Mutations in an antibody Fv directed at an AsnC family regulator

The target is an AsnC family transcriptional regulator from Paracoccaceae.

Target sequence: MTTCVYIQLRCKPGTTYKVAEEIALREIHSELYSTSGEYDLLMKLYIPGDADVGKYINENLLSIPGIERSLTTITFKAF

Starting Fv, numbered sequentially along each chain: VH: EVQLQQSGADLVKPGASVKLSCTASGFTSTNFVIHWVKQRPEQGLEWIGRILVGAGLTKYDPKFQGKATITTDTSSNTAYLQLSSLTSEDTAVYYCASKAHHQPLFFSYWGQGTSVTVSS VL: DIQMTQSPASLSASVGETVTITCRASGNIYGNLAWYQQKQGKSPQLLVYSASNLADGVPSRFSGSGSGTQYSLKINSLQPEDFGSYYCQHMNANLTTFGGGTKLEIK

Structure prediction before any mutation:
């Protein structure tokens, strides 16, 4: 069983595409888009059901150079 | 449907180099990752590394640093595995593999394998 | 880096028997584990992903289970086509590691 989460990432100026390429190489995302507004990337991913969501994200995503902020939205029910 | 087509078998001499290819079709994204896996005769599977075909970024198992070089030709959706300074330890079948687009990080698609034989 | 210890290395069984293959990880892998079947001379094929999910087309006699560091592949009521080699695999954002494999032979 997996948990669907959405993550918005704010990247250091000039690093957004490098961050996106590293995410793509790691294959951790289901969907990944560049976005306008306060955040630079919007990512959808599935986290293993027995994982600590915060620890999983910290270990698999936040080590990527260039990420300044993240906002994780945990989903519960799809309609 | 995703298909991975690999180059044909090679017989090569010790000390030489070989370059294997893996051509992908059926991907809906222009950026996808190809993985390379080694299997020596009667032995298990070893991951060599991966490449983001669209950008050419790579990651290797440390065991294969200096032995393997993974490259790409994005115009033909092809990944290459070059093996240098060949020894008998490099005799193996080499597979390329990829995950399904919307699936977790596991290999749904495998190439048919390329046999490399290193002999005098 | 996570190490995968797969056991047994070889296993003999008869058609109709039930067998279990195990993988132990050197640290918590949070269910990020797959099982592959490889018949002689063929490419590996995905059987189970994310520890317990059957890949498309895989018969229900196969099942995966486990959490944390301990994972198992169970094959109920072995069929002639089930003999071959089995591998577990862990993948994270950095590296991919296979277990040493289990050769399942007809008794």
């Amino acid at each position: 069983m997996t948990t669907c989460v959405y993550i918005q990432l704010r990247c250091k100026p000039g690093t957004t595409y490098k961050v996106a390429e590293e995410i793509a190489l790691r294959e951790i995302h289901s969907e990944l888009y560049s976005t306008s507004g306060e955040y630079d990337l919007l990512m959808k991913l599935y986290i293993p059901g027995d994982a600590d969501v915060g620890k999983y994200i910290n270990e698999n995503l936040l080590s990527i150079p260039g990420i300044e902020r993240s906002l994780t939205t945990i989903t519960f029910k799809a309609f | 449907e995703v298909q991975l087509q690999q180059s044909g078998a090679d017989l090569v001499k010790p000390g030489a180099s070989v370059k294997l290819s893996c051509t992908a079709s059926g991907f809906t994204s222009t950026n996808f990752v190809i993985h390379w896996v080694k299997q020596r005769p009667e032995q298990g599977l070893e991951w060599i590394g991966r490449i983001l075909v669209g950008a050419g970024l790579t990651k290797y198992d440390p065991k294969f640093q200096g032995k393997a070089t993974i490259t790409t030709d994005t115009s033909s959706n092809t990944a290459y595995l070059q093996l240098s300074s060949l020894t008998s330890e490099d005799t193996a079948v080499y597979y390329c593999a990829s995950k399904a687009h919307h699936q977790p990080l596991f290999f749904s698609y495998w190439g048919q394998g390329t046999s490399v034989t290193v002999s005098s | 880096d996570i190490q995968m210890t797969q056991s047994p290395a070889s296993l003999s069984a008869s058609v109709g028997e039930t067998v279990t293959i195990t993988c132990r990880a050197s640290g918590n892998i949070y269910g990020n584990l797959a099982w592959y079947q490889q018949k002689q001379g063929k490419s590996p094929q995905l059987l189970v992903y994310s520890a317990s999910n059957l890949a498309d087309g895989v018969p229900s006699r196969f099942s995966g289970s486990g959490s944390g560091t301990q994972y198992s592949l169970k094959i109920n009521s072995l069929q002639p086509e089930d003999f071959g080699s089995y591998y577990c695999q862990h993948m994270n954002a950095n590296l991919t590691t296979f277990g040493g494999g289990t050769k399942l032979e007809i008794k």

Every structure and every effect on binding described here comes from computation, not from experiment.

The first design combines VH p.Lys59Phe with VL p.Gly31Tyr. The original residues only graze target Leu25 and Asp50, respectively. Relative to the starting parent sequence, this design is predicted to bind about the same, and it is not adopted. Both new rings remain at the fringe of the interface, where they apparently find little to bury.

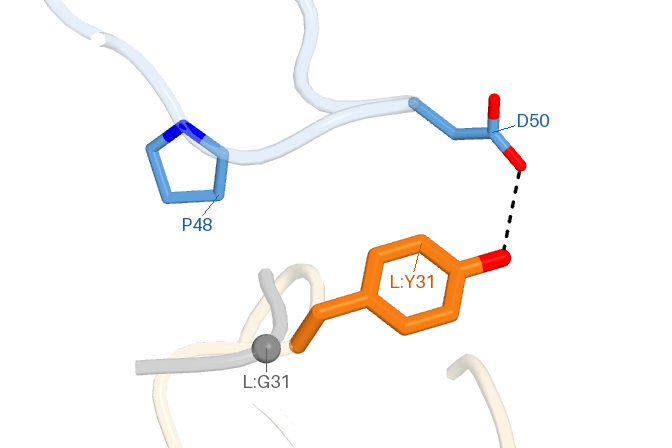
VL p.Gly31Tyr near target Pro48 and Asp50, with the old residue gray, the new one orange and the target residues blue. The close-ups each come from a single predicted structure, whose polar contacts are dashed; the text goes by what most predictions agree on, which may be fewer bonds.

The second design carries VH p.Leu57Phe and VL p.Tyr30Phe. VH Leu57 rests against target Glu21, while VL Tyr30 lies on target Ala51 and hydrogen-bonds to Lys55. On evaluation, the design is predicted to bind far more weakly than the parent sequence. No reliable binding geometry emerges, so the lost hydroxyl and the bulkier VH side chain are only possible causes.

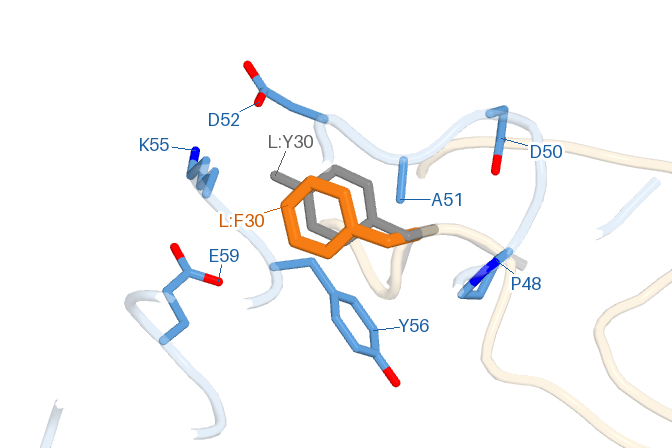
VL p.Tyr30Phe with target Ala51, Lys55 and their neighbours.

Next come VH p.Ile51Tyr and VL p.Gly31Arg, at positions that brush target Leu25 and Asp50, respectively. Per the model, the pair probably impairs recognition of the target. An arginine might pair with the aspartate, but the complex is too uncertain to show this or to explain the loss.

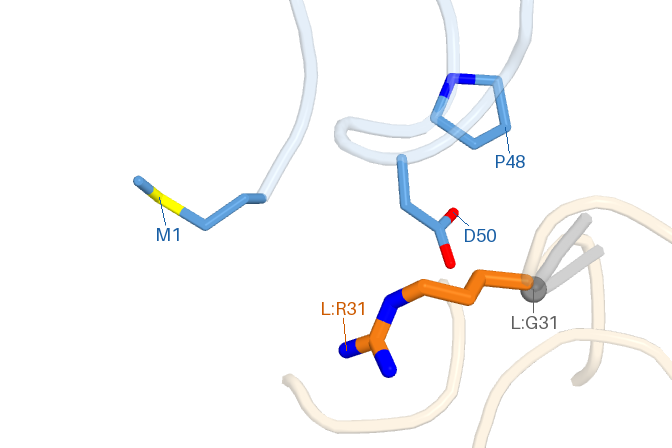
VL p.Gly31Arg beside target Met1, Pro48 and Asp50.

The fourth design joins VH p.Leu52Pro and p.His102Tyr with VL p.Tyr30Ser and p.Gly31Phe. VH Leu52 nestles against target Glu21, Ala24 and Leu25, and VL Tyr30 engages target Ala51 and Lys55. VH His102 and VL Gly31 skim target Ser30 and Asp50, respectively. The model says these mutations greatly weaken the interface. The antibody cannot be placed with confidence. Proline may distort its loop and serine may give up packing, but neither effect is isolated.

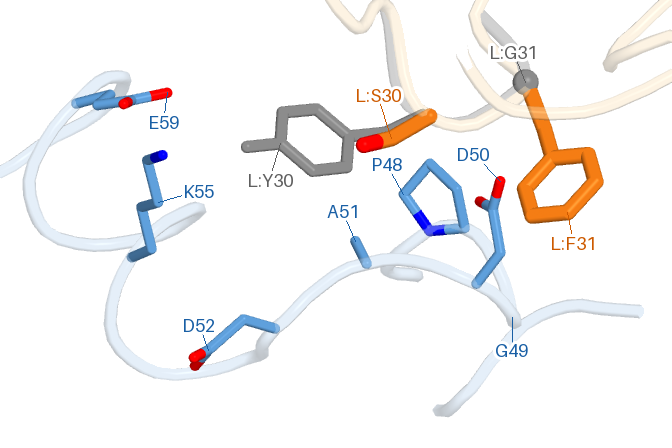
VL p.Tyr30Ser and p.Gly31Phe, laid onto the parent's pose, near target Asp50, Ala51 and Lys55.

VH p.His35Tyr and p.Leu57Asn replace a histidine that hydrogen-bonds to target Glu27 and a leucine that leans on target Glu21. The pair is predicted to be strongly affinity-reducing. Its contacts are unresolved. Tyrosine may be too long to reproduce the histidine's bond, and asparagine offers less nonpolar surface than leucine.

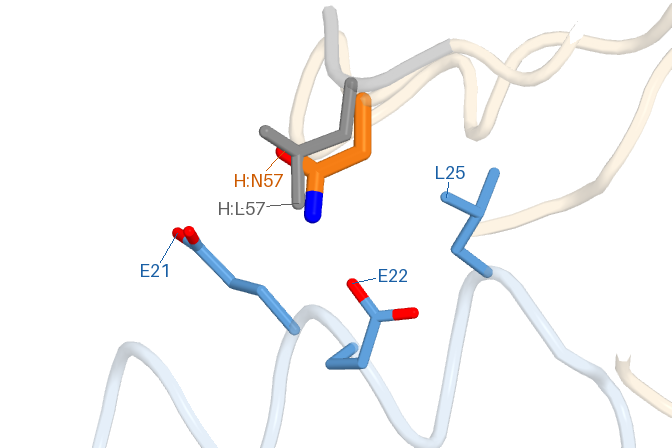
VH p.Leu57Asn, superimposed on the parent's pose, with target Glu21, Glu22 and Leu25.

The sixth design has VH p.Leu52His and VL p.Tyr30Glu. The leucine sits on the target helix bearing Glu21, Ala24 and Leu25, and the tyrosine meets target Ala51 and Lys55. Relative to the parent sequence, the design is expected to bind far worse. No dependable pose is found. Both replacements are more polar, and the glutamate may also be repelled by target Asp50 and Asp52.

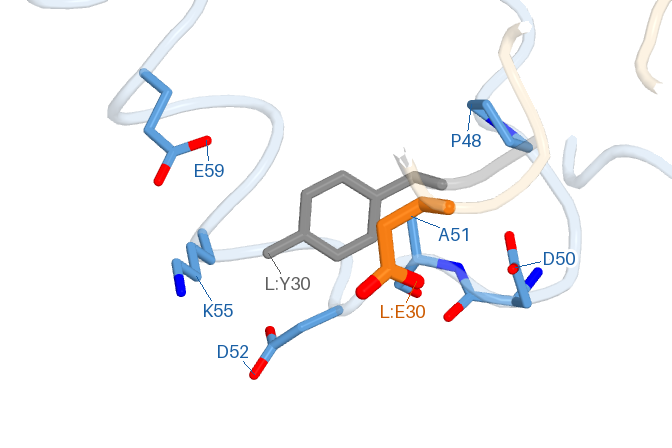
VL p.Tyr30Glu, laid onto the parent's pose, among target Asp50, Ala51, Asp52 and Lys55.

VH p.Gly54Ser and VL p.Asn94His alter a glycine with no lasting target contact and an asparagine just within reach of target Arg26. When evaluated, this design is expected to bind more strongly than the parent sequence, which it replaces. VL His94 hydrogen-bonds to the backbone of target Glu59, whereas VH Ser54 stays unengaged. The new bond is a plausible reason, although the mutations are not tested separately.

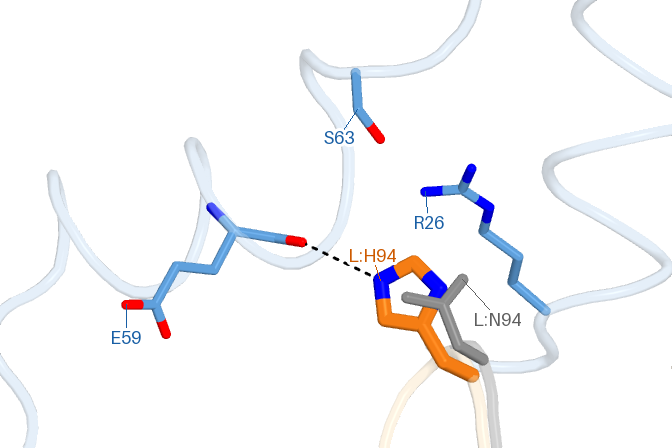
VL p.Asn94His with target Arg26, Glu59 and Ser63.

The eighth design introduces VH p.Leu52Met, at the leucine facing target Glu21, Ala24 and Leu25, and VL p.Ser52Gly, at a serine with no stable target partner. According to the model, it probably impairs recognition severely. The binding mode is uncertain. Flexible methionine may fit the helix less well than leucine, or glycine may loosen the VL loop.

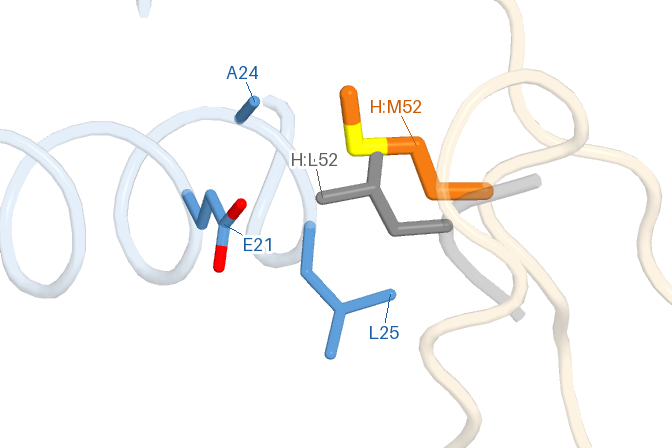
VH p.Leu52Met beside target Glu21, Ala24 and Leu25.

VH p.Leu57Met and p.Leu105Phe follow. In the parent sequence, VH Leu57 touches target Glu21 and Leu25, and VH Leu105 abuts target Glu27. The model indicates an interface of about equal strength, so the parent sequence stays. The methionine keeps both contacts and adds target Glu22, while the phenylalanine shifts to target Ile28. These hydrophobic exchanges seem to rearrange the packing without improving it.

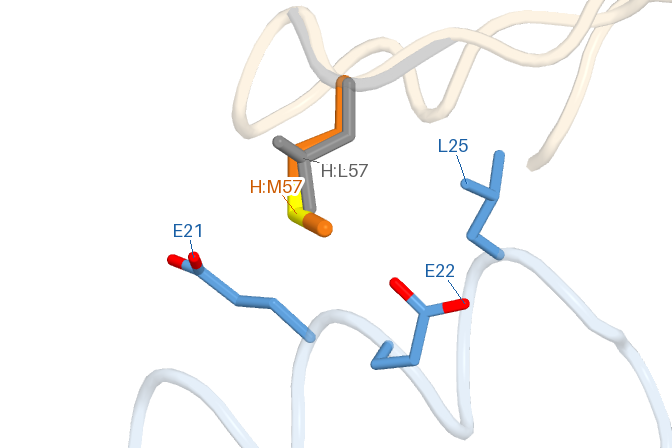
VH p.Leu57Met with target Glu21, Glu22 and Leu25.

The tenth design pairs VH p.Leu52Ile with VL p.Asn32Ser. The leucine contacts target Glu21, Ala24 and Leu25, and the asparagine lightly meets target Pro48 and Tyr56. The prediction classes the design as sharply affinity-reducing, and it yields no trustworthy pose. Isoleucine is as hydrophobic as leucine but branches closer to the backbone, so shape may matter here, though the VL mutation could also be responsible.

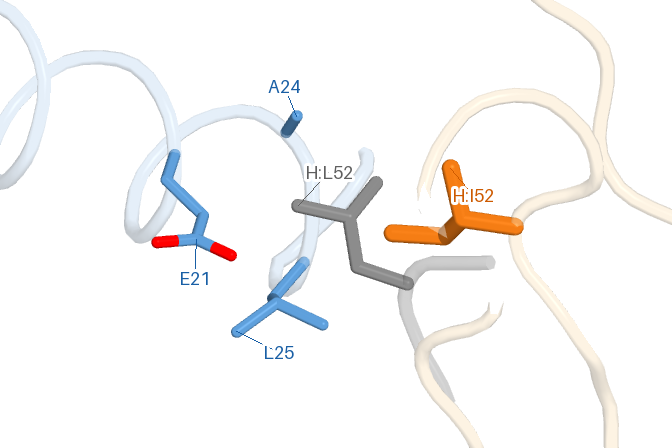
VH p.Leu52Ile near target Glu21, Ala24 and Leu25.

VH p.Thr30Asn and p.Lys99Arg change a threonine without steady target contact and a lysine lying against target Glu27. Relative to the parent sequence, the design is predicted to bind better, and both mutations are kept. VH Arg99 packs against target Glu27, forms a salt bridge with it, and hydrogen-bonds to its backbone and to both the backbone and side chain of target His29. VH Pro104 now meets target Ile28, and VH Leu105 trades its packing against target Glu27 for a bond between their backbones. VH Arg50 loses a hydrogen bond to the backbone of target Leu25. Since VH Asn30 finds no partner, the gain likely comes from the guanidinium group of VH Arg99, which can serve several acceptors at once.

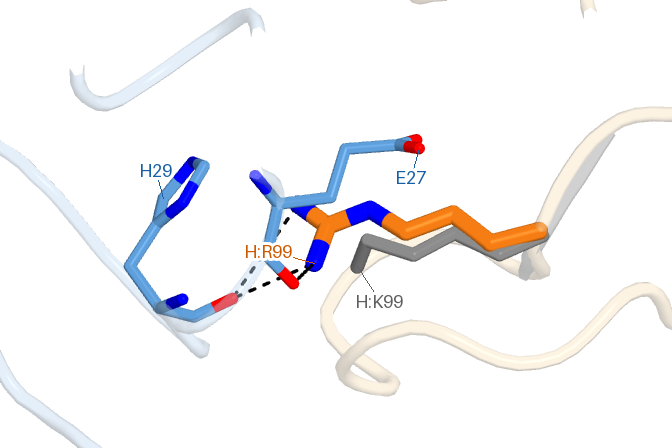
VH p.Lys99Arg with target Glu27 and His29.

The twelfth design carries VH p.Val33Thr and p.Leu52Phe. The valine lies against target Leu25 and Glu27, and the leucine against target Glu21 and Ala24. Evaluation predicts much weaker binding than for the parent sequence. With no convincing complex to inspect, one can only suspect that a hydroxyl disturbs the valine's nonpolar site or that the ring crowds the helix.

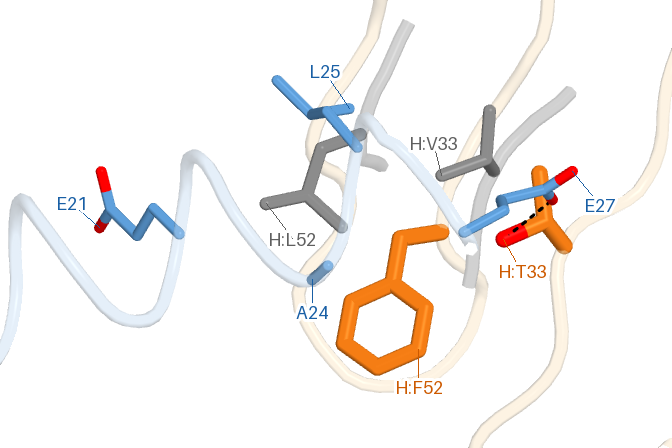
VH p.Leu52Phe and p.Val33Thr with target Glu21, Ala24, Leu25 and Glu27.

Another design combines VH p.Arg50Gln and p.Leu105Phe with VL p.Gly31Leu and p.Asn53Ser. VH Arg50 rests on target Leu25, and VH Leu105 has its backbone bond to target Glu27. VL Gly31 grazes target Pro48 and Asp50, as VL Asn53 does target Thr2. Per the model, the set probably impairs recognition. VH Gln50 keeps the packing and bonds to the backbone of target Leu25, VL Leu31 settles on target Pro48 and Asp50, and VL Ser53 loses touch. However, VH Phe105 lacks the backbone bond, VH Arg99 releases the target His29 side chain, and VH Pro104 leaves target Ile28. Disruption of this loop, CDR-H3, may outweigh the added contacts.

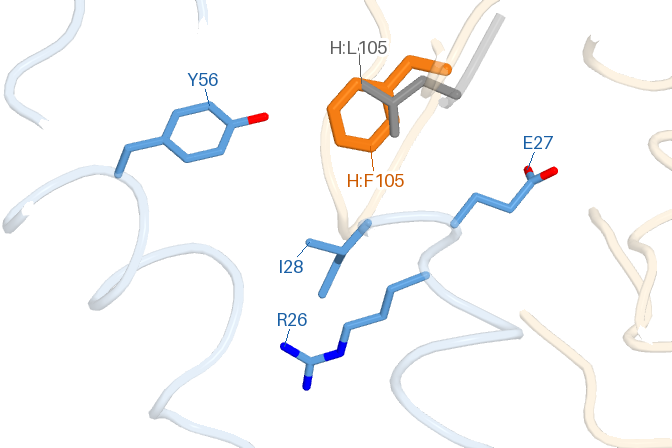
VH p.Leu105Phe among target Arg26, Glu27, Ile28 and Tyr56.

VH p.Val33Leu and VL p.Tyr30Val replace the valine on target Leu25 and Glu27 and the tyrosine on target Ala51 and Lys55. The model says they weaken the interface greatly. VH Leu33 keeps the same partners, but VH Arg50 parts from target Leu25, and VH Leu52 and Ala55 from target Glu21. VL Val30 scarcely reaches target Pro48, Asp50 and Ala51. The new leucine may wedge its neighbours off the helix, while the new valine may be too short.

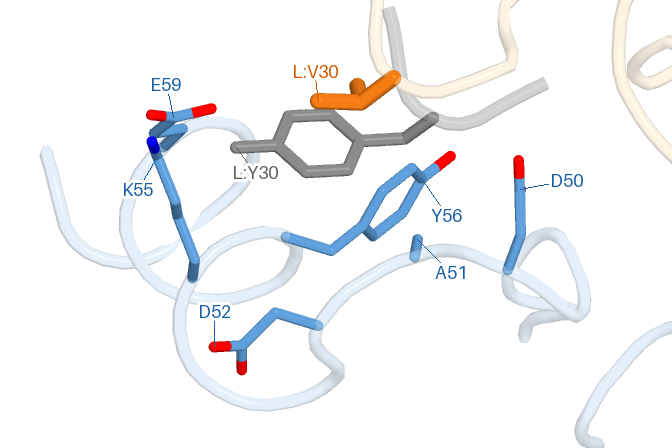
VL p.Tyr30Val near target Asp50, Ala51, Lys55 and Tyr56.

VL p.Met91Ala and p.Thr96Ser shorten a methionine that brushes target Glu27 and a threonine with no persistent target contact. The pair is computed to be affinity-enhancing and enters the parent sequence. Neither new residue holds the target, but VH Arg50 regains its bond to the backbone of target Leu25. Direct contacts do not explain the gain, though smaller side chains may let neighbouring loops settle.

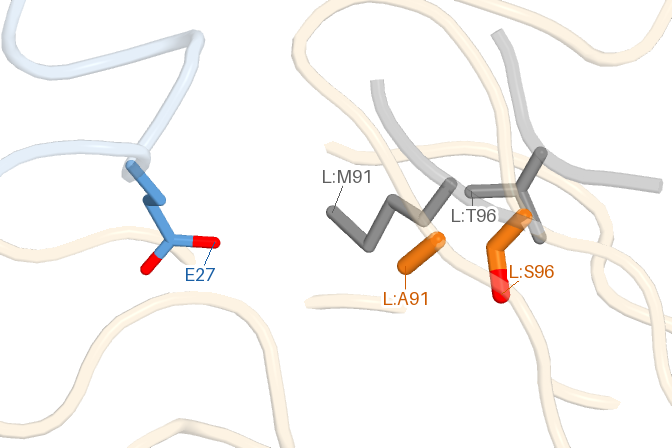
VL p.Met91Ala and p.Thr96Ser with target Glu27.

The sixteenth design has VH p.Ser29Asn, p.Ala55Ser and p.His101Glu with VL p.Tyr30Ile. VH Ser29 and His101 lack steady target contacts, and VH Ala55 touches target Glu21. VL Tyr30 now lies on target Pro48, Asp50 and Ala51, without its earlier bond to Lys55. On evaluation, the design is predicted to bind more strongly than the parent sequence and is adopted. VL Ile30 fits against target Pro48, Ala51 and Tyr56, VH Ser55 stays on target Glu21, and VH Asn29 and Glu101 remain unengaged. VH Leu57 regains target Leu25, and the VH His102 backbone bonds to target Ser30. Isoleucine may suit its nonpolar patch in both shape and reach, but no single mutation can take the credit.

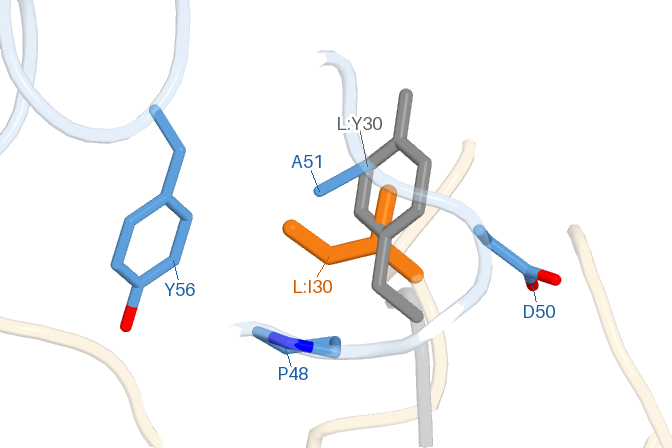
VL p.Tyr30Ile with target Pro48, Asp50, Ala51 and Tyr56.

This design is the best overall, with a confidently modelled interface and far better predicted binding than the start. Its sequence is: VH: EVQLQQSGADLVKPGASVKLSCTASGFTNNNFVIHWVKQRPEQGLEWIGRILVSSGLTKYDPKFQGKATITTDTSSNTAYLQLSSLTSEDTAVYYCASRAEHQPLFFSYWGQGTSVTVSS VL: DIQMTQSPASLSASVGETVTITCRASGNIIGNLAWYQQKQGKSPQLLVYSASNLADGVPSRFSGSGSGTQYSLKINSLQPEDFGSYYCQHANAHLSTFGGGTKLEIK

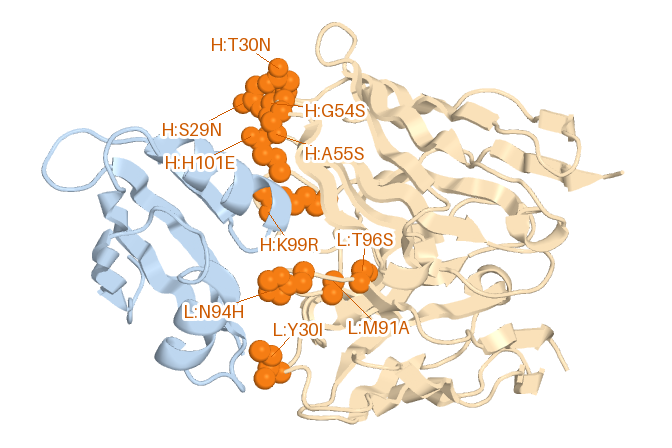
The final complex, with the target pale blue, the Fv pale orange and side chains that differ from the start as orange spheres.

The predictions favor a polar network around target Glu27, His29 and Ser30, supplied by VH His35, Arg99, His102 and the backbone of Leu105. Beside it, they favor compact packing on target Glu21, Ala24 and Leu25, with valine at VH 33, leucine at 52, a small residue at 55 and leucine or perhaps methionine at 57, while VH Arg50 bonds to the target backbone. In VL, Ile30 covers target Pro48, Ala51 and Tyr56, and Ala93 meets target Arg26 and Asn60. VL His94 and small residues at 91 and 96 accompany gains, though they are not among the main final contacts.

The predictions argue against replacing VH Leu52, Val33 or His35, disturbing the CDR-H3 bonds, or placing a short or acidic residue at VL 30, where phenylalanine also accompanies a large loss. Bulk at VL 31 shows no benefit. Each caution is an inference, since every design changes more than one residue.